Redesigning a nanobody against a Nitrospira DUF1902 protein

The surface covered by this nanobody took in a helix, a neighbouring strand and the N-terminal tail of its target, a DUF1902 domain-containing protein from an unclassified Nitrospira. All structures and binding effects described here are predictions from a model, not experimental results.

Target sequence: MKKPASVTLNVLGVREGETWCAIALEMSLLGYGKTFEKAFEDLQETIIAQVTYAIDHHQTIDHIFIPAEPHYFELHARLKSEALKNRFLNRIQSQQTVYRVGSMRVPRIKASSRPEPQPVS

Starting nanobody: QVQLQESGGGLVQAGGSLRLSCAASGNTSSINIMGWYRQAPGKEREFVASIYSAGYKEYADSVKGRFTISRDNAKNTVYLQMNSLKPEDTAVYYCAVSLMSLGGDSDDYDYWGQGTQVTVSS

Co-folded model of the target and the binder:
Amino acid sequence: MKKPASVTLNVLGVREGETWCAIALEMSLLGYGKTFEKAFEDLQETIIAQVTYAIDHHQTIDHIFIPAEPHYFELHARLKSEALKNRFLNRIQSQQTVYRVGSMRVPRIKASSRPEPQPVS
Amino acid sequence: QVQLQESGGGLVQAGGSLRLSCAASGNTSSINIMGWYRQAPGKEREFVASIYSAGYKEYADSVKGRFTISRDNAKNTVYLQMNSLKPEDTAVYYCAVSLMSLGGDSDDYDYWGQGTQVTVSS
Repeated sequence: MKKPASVTLNVLGVREGETWCAIALEMSLLGYGKTFEKAFEDLQETIIAQVTYAIDHHQTIDHIFIPAEPHYFELHARLKSEALKNRFLNRIQSQQTVYRVGSMRVPRIKASSRPEPQPVS
Repeated sequence: QVQLQESGGGLVQAGGSLRLSCAASGNTSSINIMGWYRQAPGKEREFVASIYSAGYKEYADSVKGRFTISRDNAKNTVYLQMNSLKPEDTAVYYCAVSLMSLGGDSDDYDYWGQGTQVTVSS
């Protein structure tokens, strides 16, 4: 099956009060919303916008590929392991009102065929 | 669980147009990507177009400039406007969705529709 190119990011959702934060573990970017799904969408929109801007302006994206702090990776790994174990055992996962784990596909954005805007002044 | 219902397929002459629709129902709040794939007889299923909930769109090279994907998030419905149809576009067209939540690690898409036939006569 021919597929468009994409990358998959590991996402940790954290609820603080009435607001969810979505954290891409491989990047220094966050998304926010009233639900995990809205925070996830906000994060994806931010990533696509920043990568698109950098590519269209021939800039590096190194500054957004800074991994999250190590404790987020450890927490994500533990939560993912528990979720997968519950699947193998056919158990209902206890709903965490504070945490979610997810996967995000982000398109590999191609350079525009338009010429780069040239500064005039 | 998400259920997908395609509509809008049919028979059309080359150069004509069709608009496909796919409505998602059930637990739709975690839908991230909606897309269209097609399969001609004796061929593998191939990508046609996709749209992300953030609005980003992708197209197969063979349909760029002729097909337009769009999404109505309030209705959880994706559309494929197919213009300038060619006999080579003849296929069963499938709607697919991908979720935000941690799913099985092996699949590109979590749910697929039953397909709608598009036939382009020369």

Numbering runs sequentially along each chain, without an antibody scheme. Every swap was made in the nanobody, and each variant was compared with the baseline, the best design up to that point.

The first variant paired Ser101Asp with Gly104Ser in CDR3. Ser101 had grazed target Gly102 and Ser103, while Gly104 had no stable contact. The pair was predicted to boost binding and became the baseline. Asp101 formed a salt bridge with target Arg100 and Ser104 brushed target Arg87, so an acid may suit this basic neighbourhood, though neither swap was tested alone.

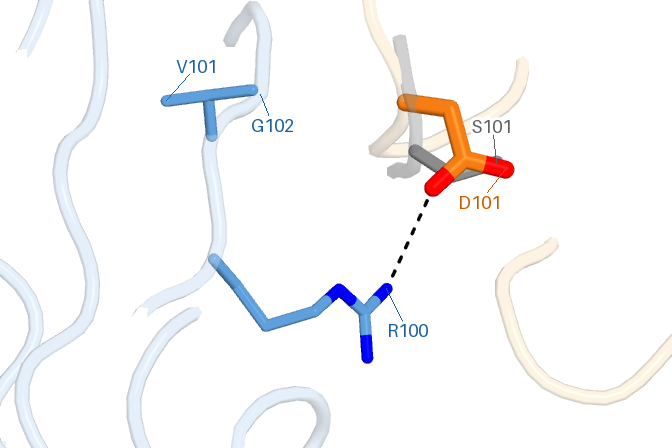
Ser101Asp near target Arg100, Val101 and Gly102, with the old side chain gray, the new one orange and target residues blue. Here and below, any dashes link polar atoms that lie close in one sampled model; a bond that most other predictions lack is treated as absent in the text.

Leu99Ile and Leu102Gln followed in the same loop. Leu99 had skimmed target Ser103, and Leu102 had rested on target Lys80, Val101 and Gly102, its backbone bonding to Arg87. Predicted binding was essentially unchanged, so the baseline stayed. Ile99 made no lasting contact and Gln102 only grazed target Ser103, losses that leave the neutral result unexplained.

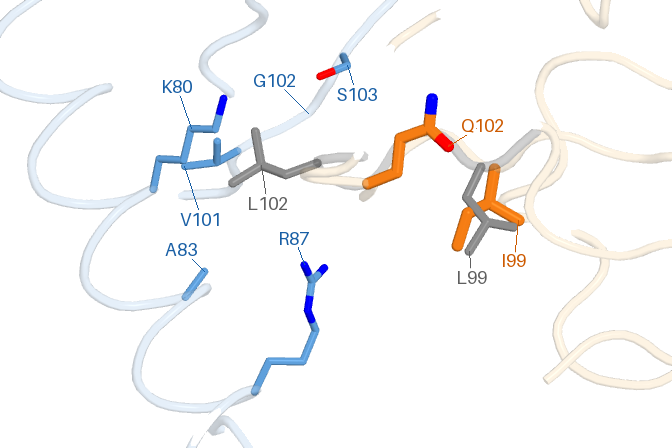
Leu99Ile and Leu102Gln with target Lys80, Arg87, Val101 and Ser103.

Tyr52His in CDR2 came with Asp108Glu in CDR3. The tyrosine had lain against target Gln44 and Pro107, and the aspartate had formed salt bridges with target Lys3 and Arg105. This variant was predicted to diminish binding sharply and was dropped. No reliable complex emerged; either the smaller, more polar ring or the longer acid could have been responsible.

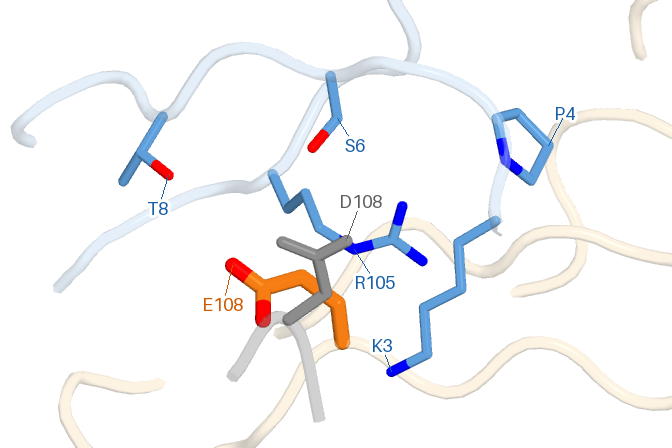
Asp108Glu near target Lys3 and Arg105.

Glu58Asp shortened a CDR2 side chain that leaned on target Pro4. The prediction showed little change in binding, and the glutamate stayed. Asp58 scarcely reached the proline, suggesting that this contact contributed little.

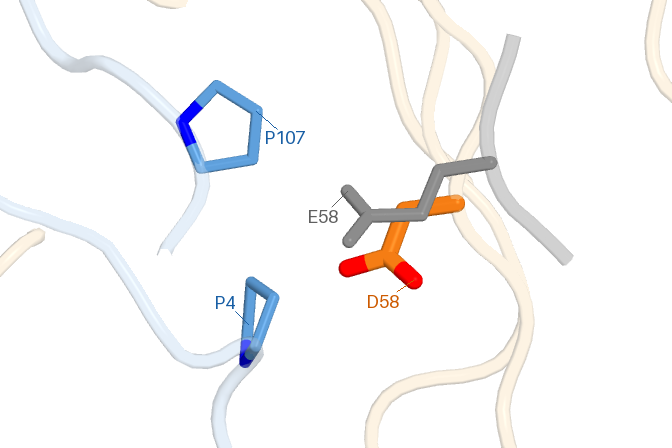
Glu58Asp beside target Pro4 and Pro107.

Met100Gly removed a CDR3 side chain that lay on Glu37 and Phe40 of the target helix. It was predicted to diminish binding and was set aside. Gly100 kept the backbone hydrogen bond to target Ser103, but the packing vanished, probably leaving a hydrophobic patch uncovered.

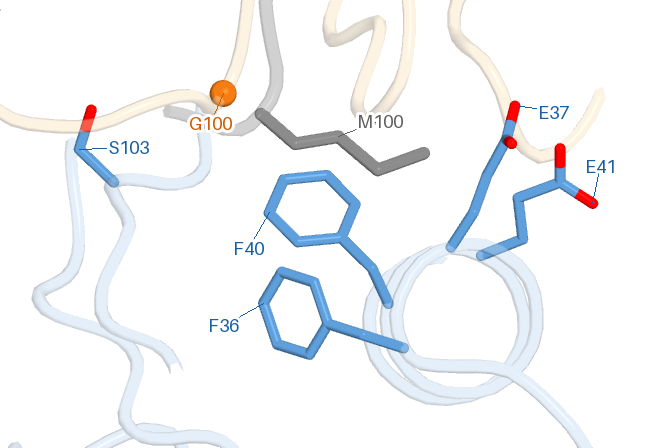
Met100Gly with target Glu37, Phe40 and Ser103.

Next came Ile33Leu in CDR1, where the isoleucine touched target Arg105, and Tyr56Pro in CDR2, where the ring covered target Ile48 and Pro107. Together they were predicted to diminish binding severely and were discarded. The model found no convincing arrangement. Proline removes the ring and constrains the backbone, a plausible cause, although the leucine may also have contributed.

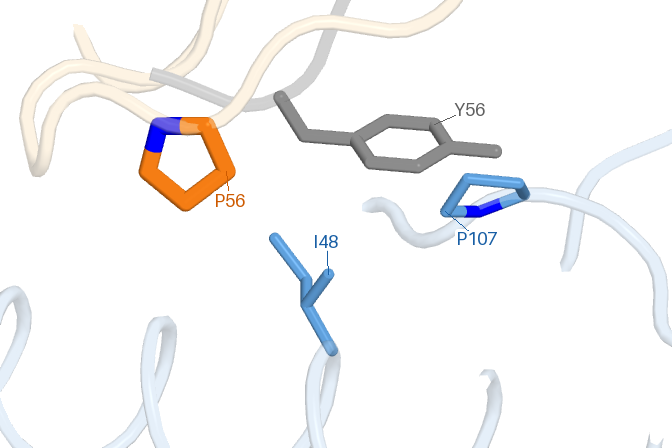
Tyr56Pro beside target Ile48 and Pro107.

Tyr52Phe took the hydroxyl off the ring lying on target Gln44 and Pro107. Predicted to boost binding, it joined the baseline. Phe52 kept both partners as the nanobody shifted, and binder Asp101 traded its salt bridge for hydrogen bonds to target Ser103. A wholly nonpolar ring may settle more comfortably here.

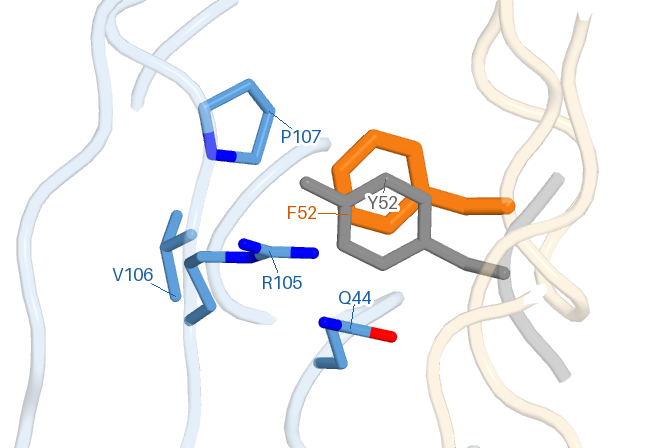
Tyr52Phe with target Gln44, Val106 and Pro107.

Ser53Gly and Ala54Gln altered the adjoining CDR2 positions. The serine had hydrogen-bonded to target Glu41, and the alanine had touched target Glu45. A boost in binding was predicted, and both were carried forward. In a shifted pose, the backbones of Gly53 and Gln54 bonded to target Gln44 and Glu45, respectively. The loop may have fitted the helix better, though the credit cannot be divided.

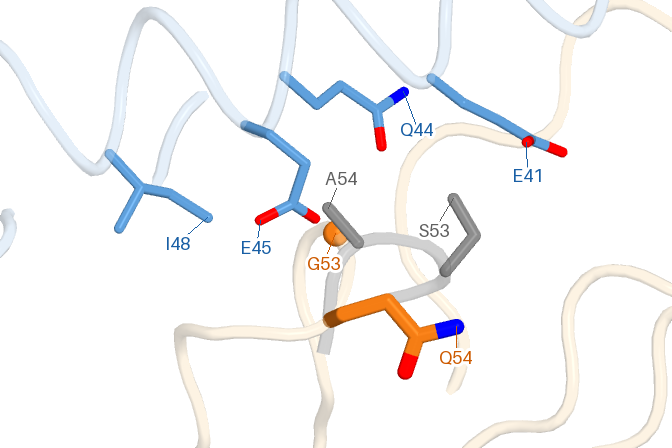
Ser53Gly and Ala54Gln along target Glu41, Gln44 and Glu45.

Phe52Leu replaced the ring, which by then contacted target Gln44, Ile48, Val106 and Pro107. The swap was predicted to diminish binding greatly, so phenylalanine remained. Leu52 missed target Val106, the pose moved, and binder Gln54 lost its bond to the helix. Hydrophobicity alone was apparently insufficient without the broad, flat ring.

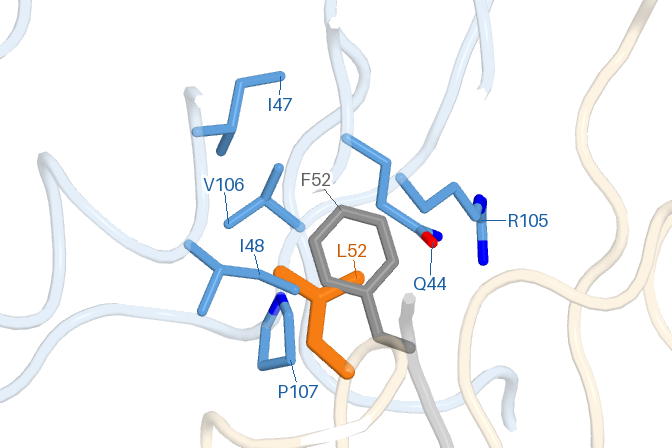
Phe52Leu among target Gln44, Ile48, Val106 and Pro107.

Tyr56Lys was combined with Asp101Phe. The tyrosine had covered target Ile48, Pro107 and Ile109 and bonded to the backbone of Arg108 and Lys110; the aspartate's backbone had bonded to target Ser103. The pair was predicted to diminish binding drastically and went no further. No dependable pose was found. Lysine may have suited the hydrophobic patch and its basic neighbours poorly, or phenylalanine may have crowded the strand.

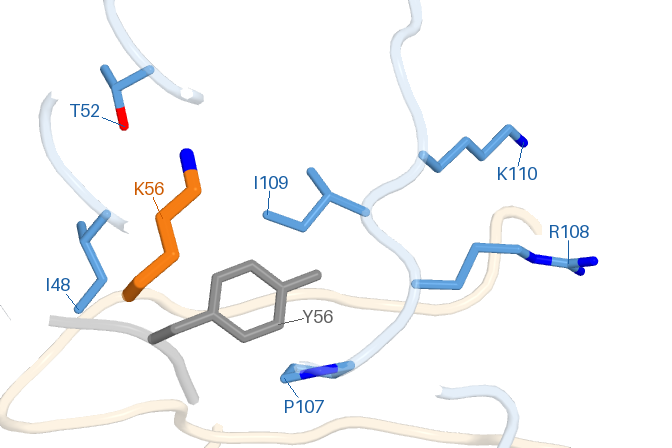
Tyr56Lys near target Ile48, Pro107, Ile109 and Lys110.

Gln54Tyr and Met100Ser changed both the contact with target Glu45 and the methionine, then nestled among target Val11, Phe36, Phe40, Gly102 and Ser103. A steep fall in binding was predicted, and the baseline stood. The complex could not be modelled with confidence. Serine, like glycine, would probably underfill that site, but the tyrosine's part is unknown.

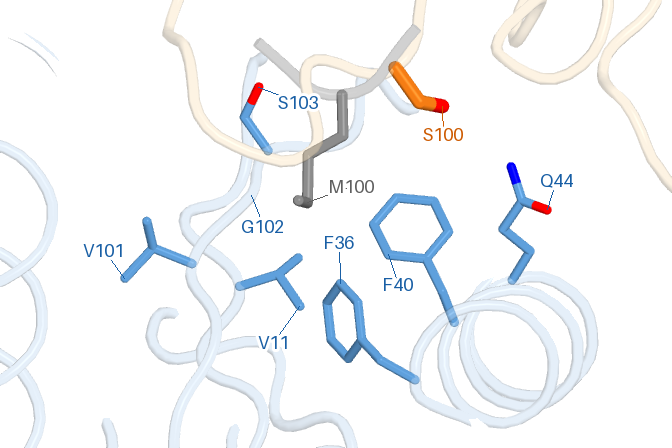
Met100Ser with target Val11, Phe36 and Phe40.

Gly103Asp put an acid at a CDR3 position that had just brushed target Lys80 and Ser103. Binding was predicted to stay about level, and the swap was not kept. Asp103 gained a salt bridge to target Arg100 and a backbone bond to Val101, but the pose moved and CDR1 lost contacts, perhaps cancelling the benefit.

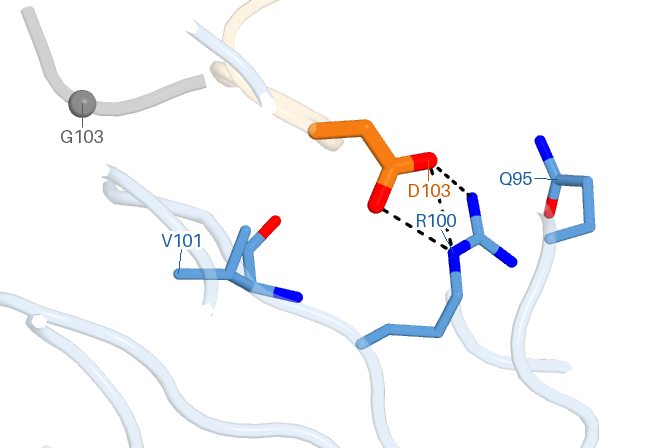
Gly103Asp near target Arg100 and Val101, with the old binder laid onto the new pose.

Asn32Leu in CDR1 accompanied Gly55Gln in CDR2. Asn32 had touched target Phe40, Met104 and Arg105, bonding to the arginine's backbone, while Gly55 had grazed target Glu45 and Ile48. Predicted to diminish binding heavily, the variant was rejected. Leu32 lay on target Gln44 and Met104 without that bond, Gln55 skimmed target Thr52, and binder Met100 lost part of its packing. Either swap could have unseated the loops.

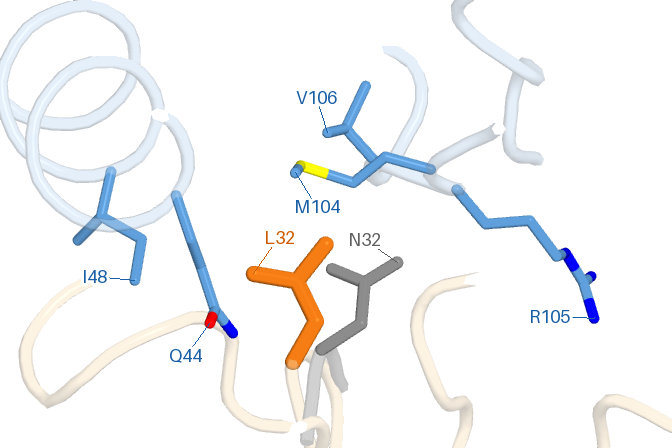
Asn32Leu near target Gln44, Met104 and Arg105, with the old binder laid onto the new pose.

Ser29Trp replaced a CDR1 residue lightly touching target Phe36, Glu37 and Arg100, while Met100Tyr put a ring in the methionine's hydrophobic site. These were predicted to diminish binding, and neither was retained. Trp29 rested on target Glu37, and Tyr100 kept the methionine's partners while bonding to the backbone of target Val101 and Gly102. Those added contacts do not account for the decline.

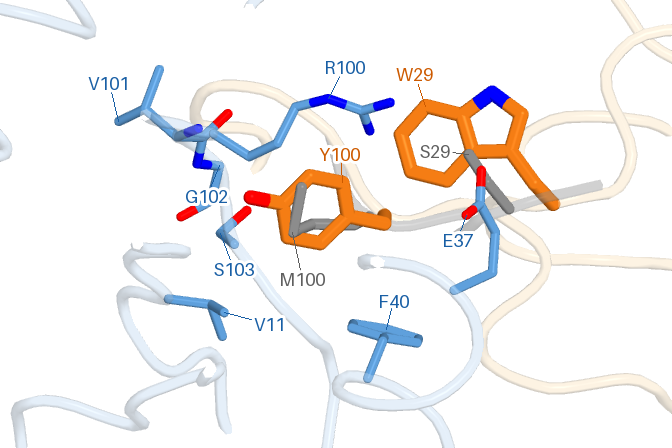
Ser29Trp and Met100Tyr with target Glu37, Phe40, Val101 and Gly102.

Ser98Asp, at a CDR3 position barely reaching target Arg105, was joined by Met100Trp in the site beside target Phe36 and Phe40. The combination was predicted to boost binding and became the baseline. Asp98 formed salt bridges with target Lys3 and Arg105, while Trp100 spread across both phenylalanines and the target strand from Arg100 to Met104. Charge pairing, broader packing or both could explain the gain.

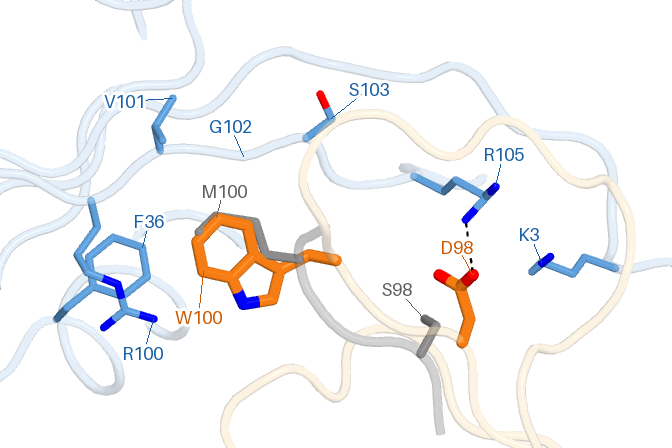
Ser98Asp and Met100Trp with target Lys3, Phe36, Ser103 and Arg105.

That design was the best overall, carrying Tyr52Phe, Ser53Gly, Ala54Gln, Ser98Asp, Met100Trp, Ser101Asp and Gly104Ser. Its interface was confidently modelled, and it was predicted to bind far better than the starting nanobody.

Final nanobody: QVQLQESGGGLVQAGGSLRLSCAASGNTSSINIMGWYRQAPGKEREFVASIFGQGYKEYADSVKGRFTISRDNAKNTVYLQMNSLKPEDTAVYYCAVDLWDLGSDSDDYDYWGQGTQVTVSS

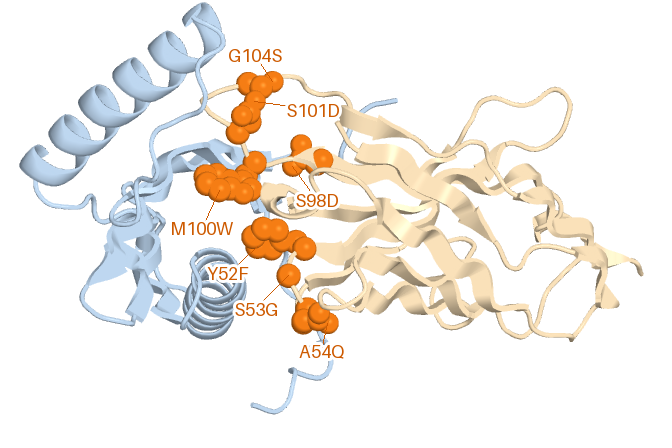
The final complex, with the target pale blue, the binder pale orange and side chains that differ from the start as orange spheres.

For this target, the predictions favored hydrophobic packing flanked by polar contacts. The clearest preferences were phenylalanine at binder position 52, over target Ile48, Val106 and Pro107, and a substantial hydrophobic side chain at binder position 100, against target Phe36 and Phe40. Evidence from paired swaps also supported keeping binder Tyr56 on the hydrophobic patch, Asn32 bonded to the strand, and Gly53 and Gln54 against the helix, with aspartates at 98 and 101 facing the target's basic residues.

The predictions argued against leucine at binder position 52 and glycine at 100 and, less directly, against removing the ring at 56. Extra contacts, even a salt bridge, did not guarantee stronger predicted binding.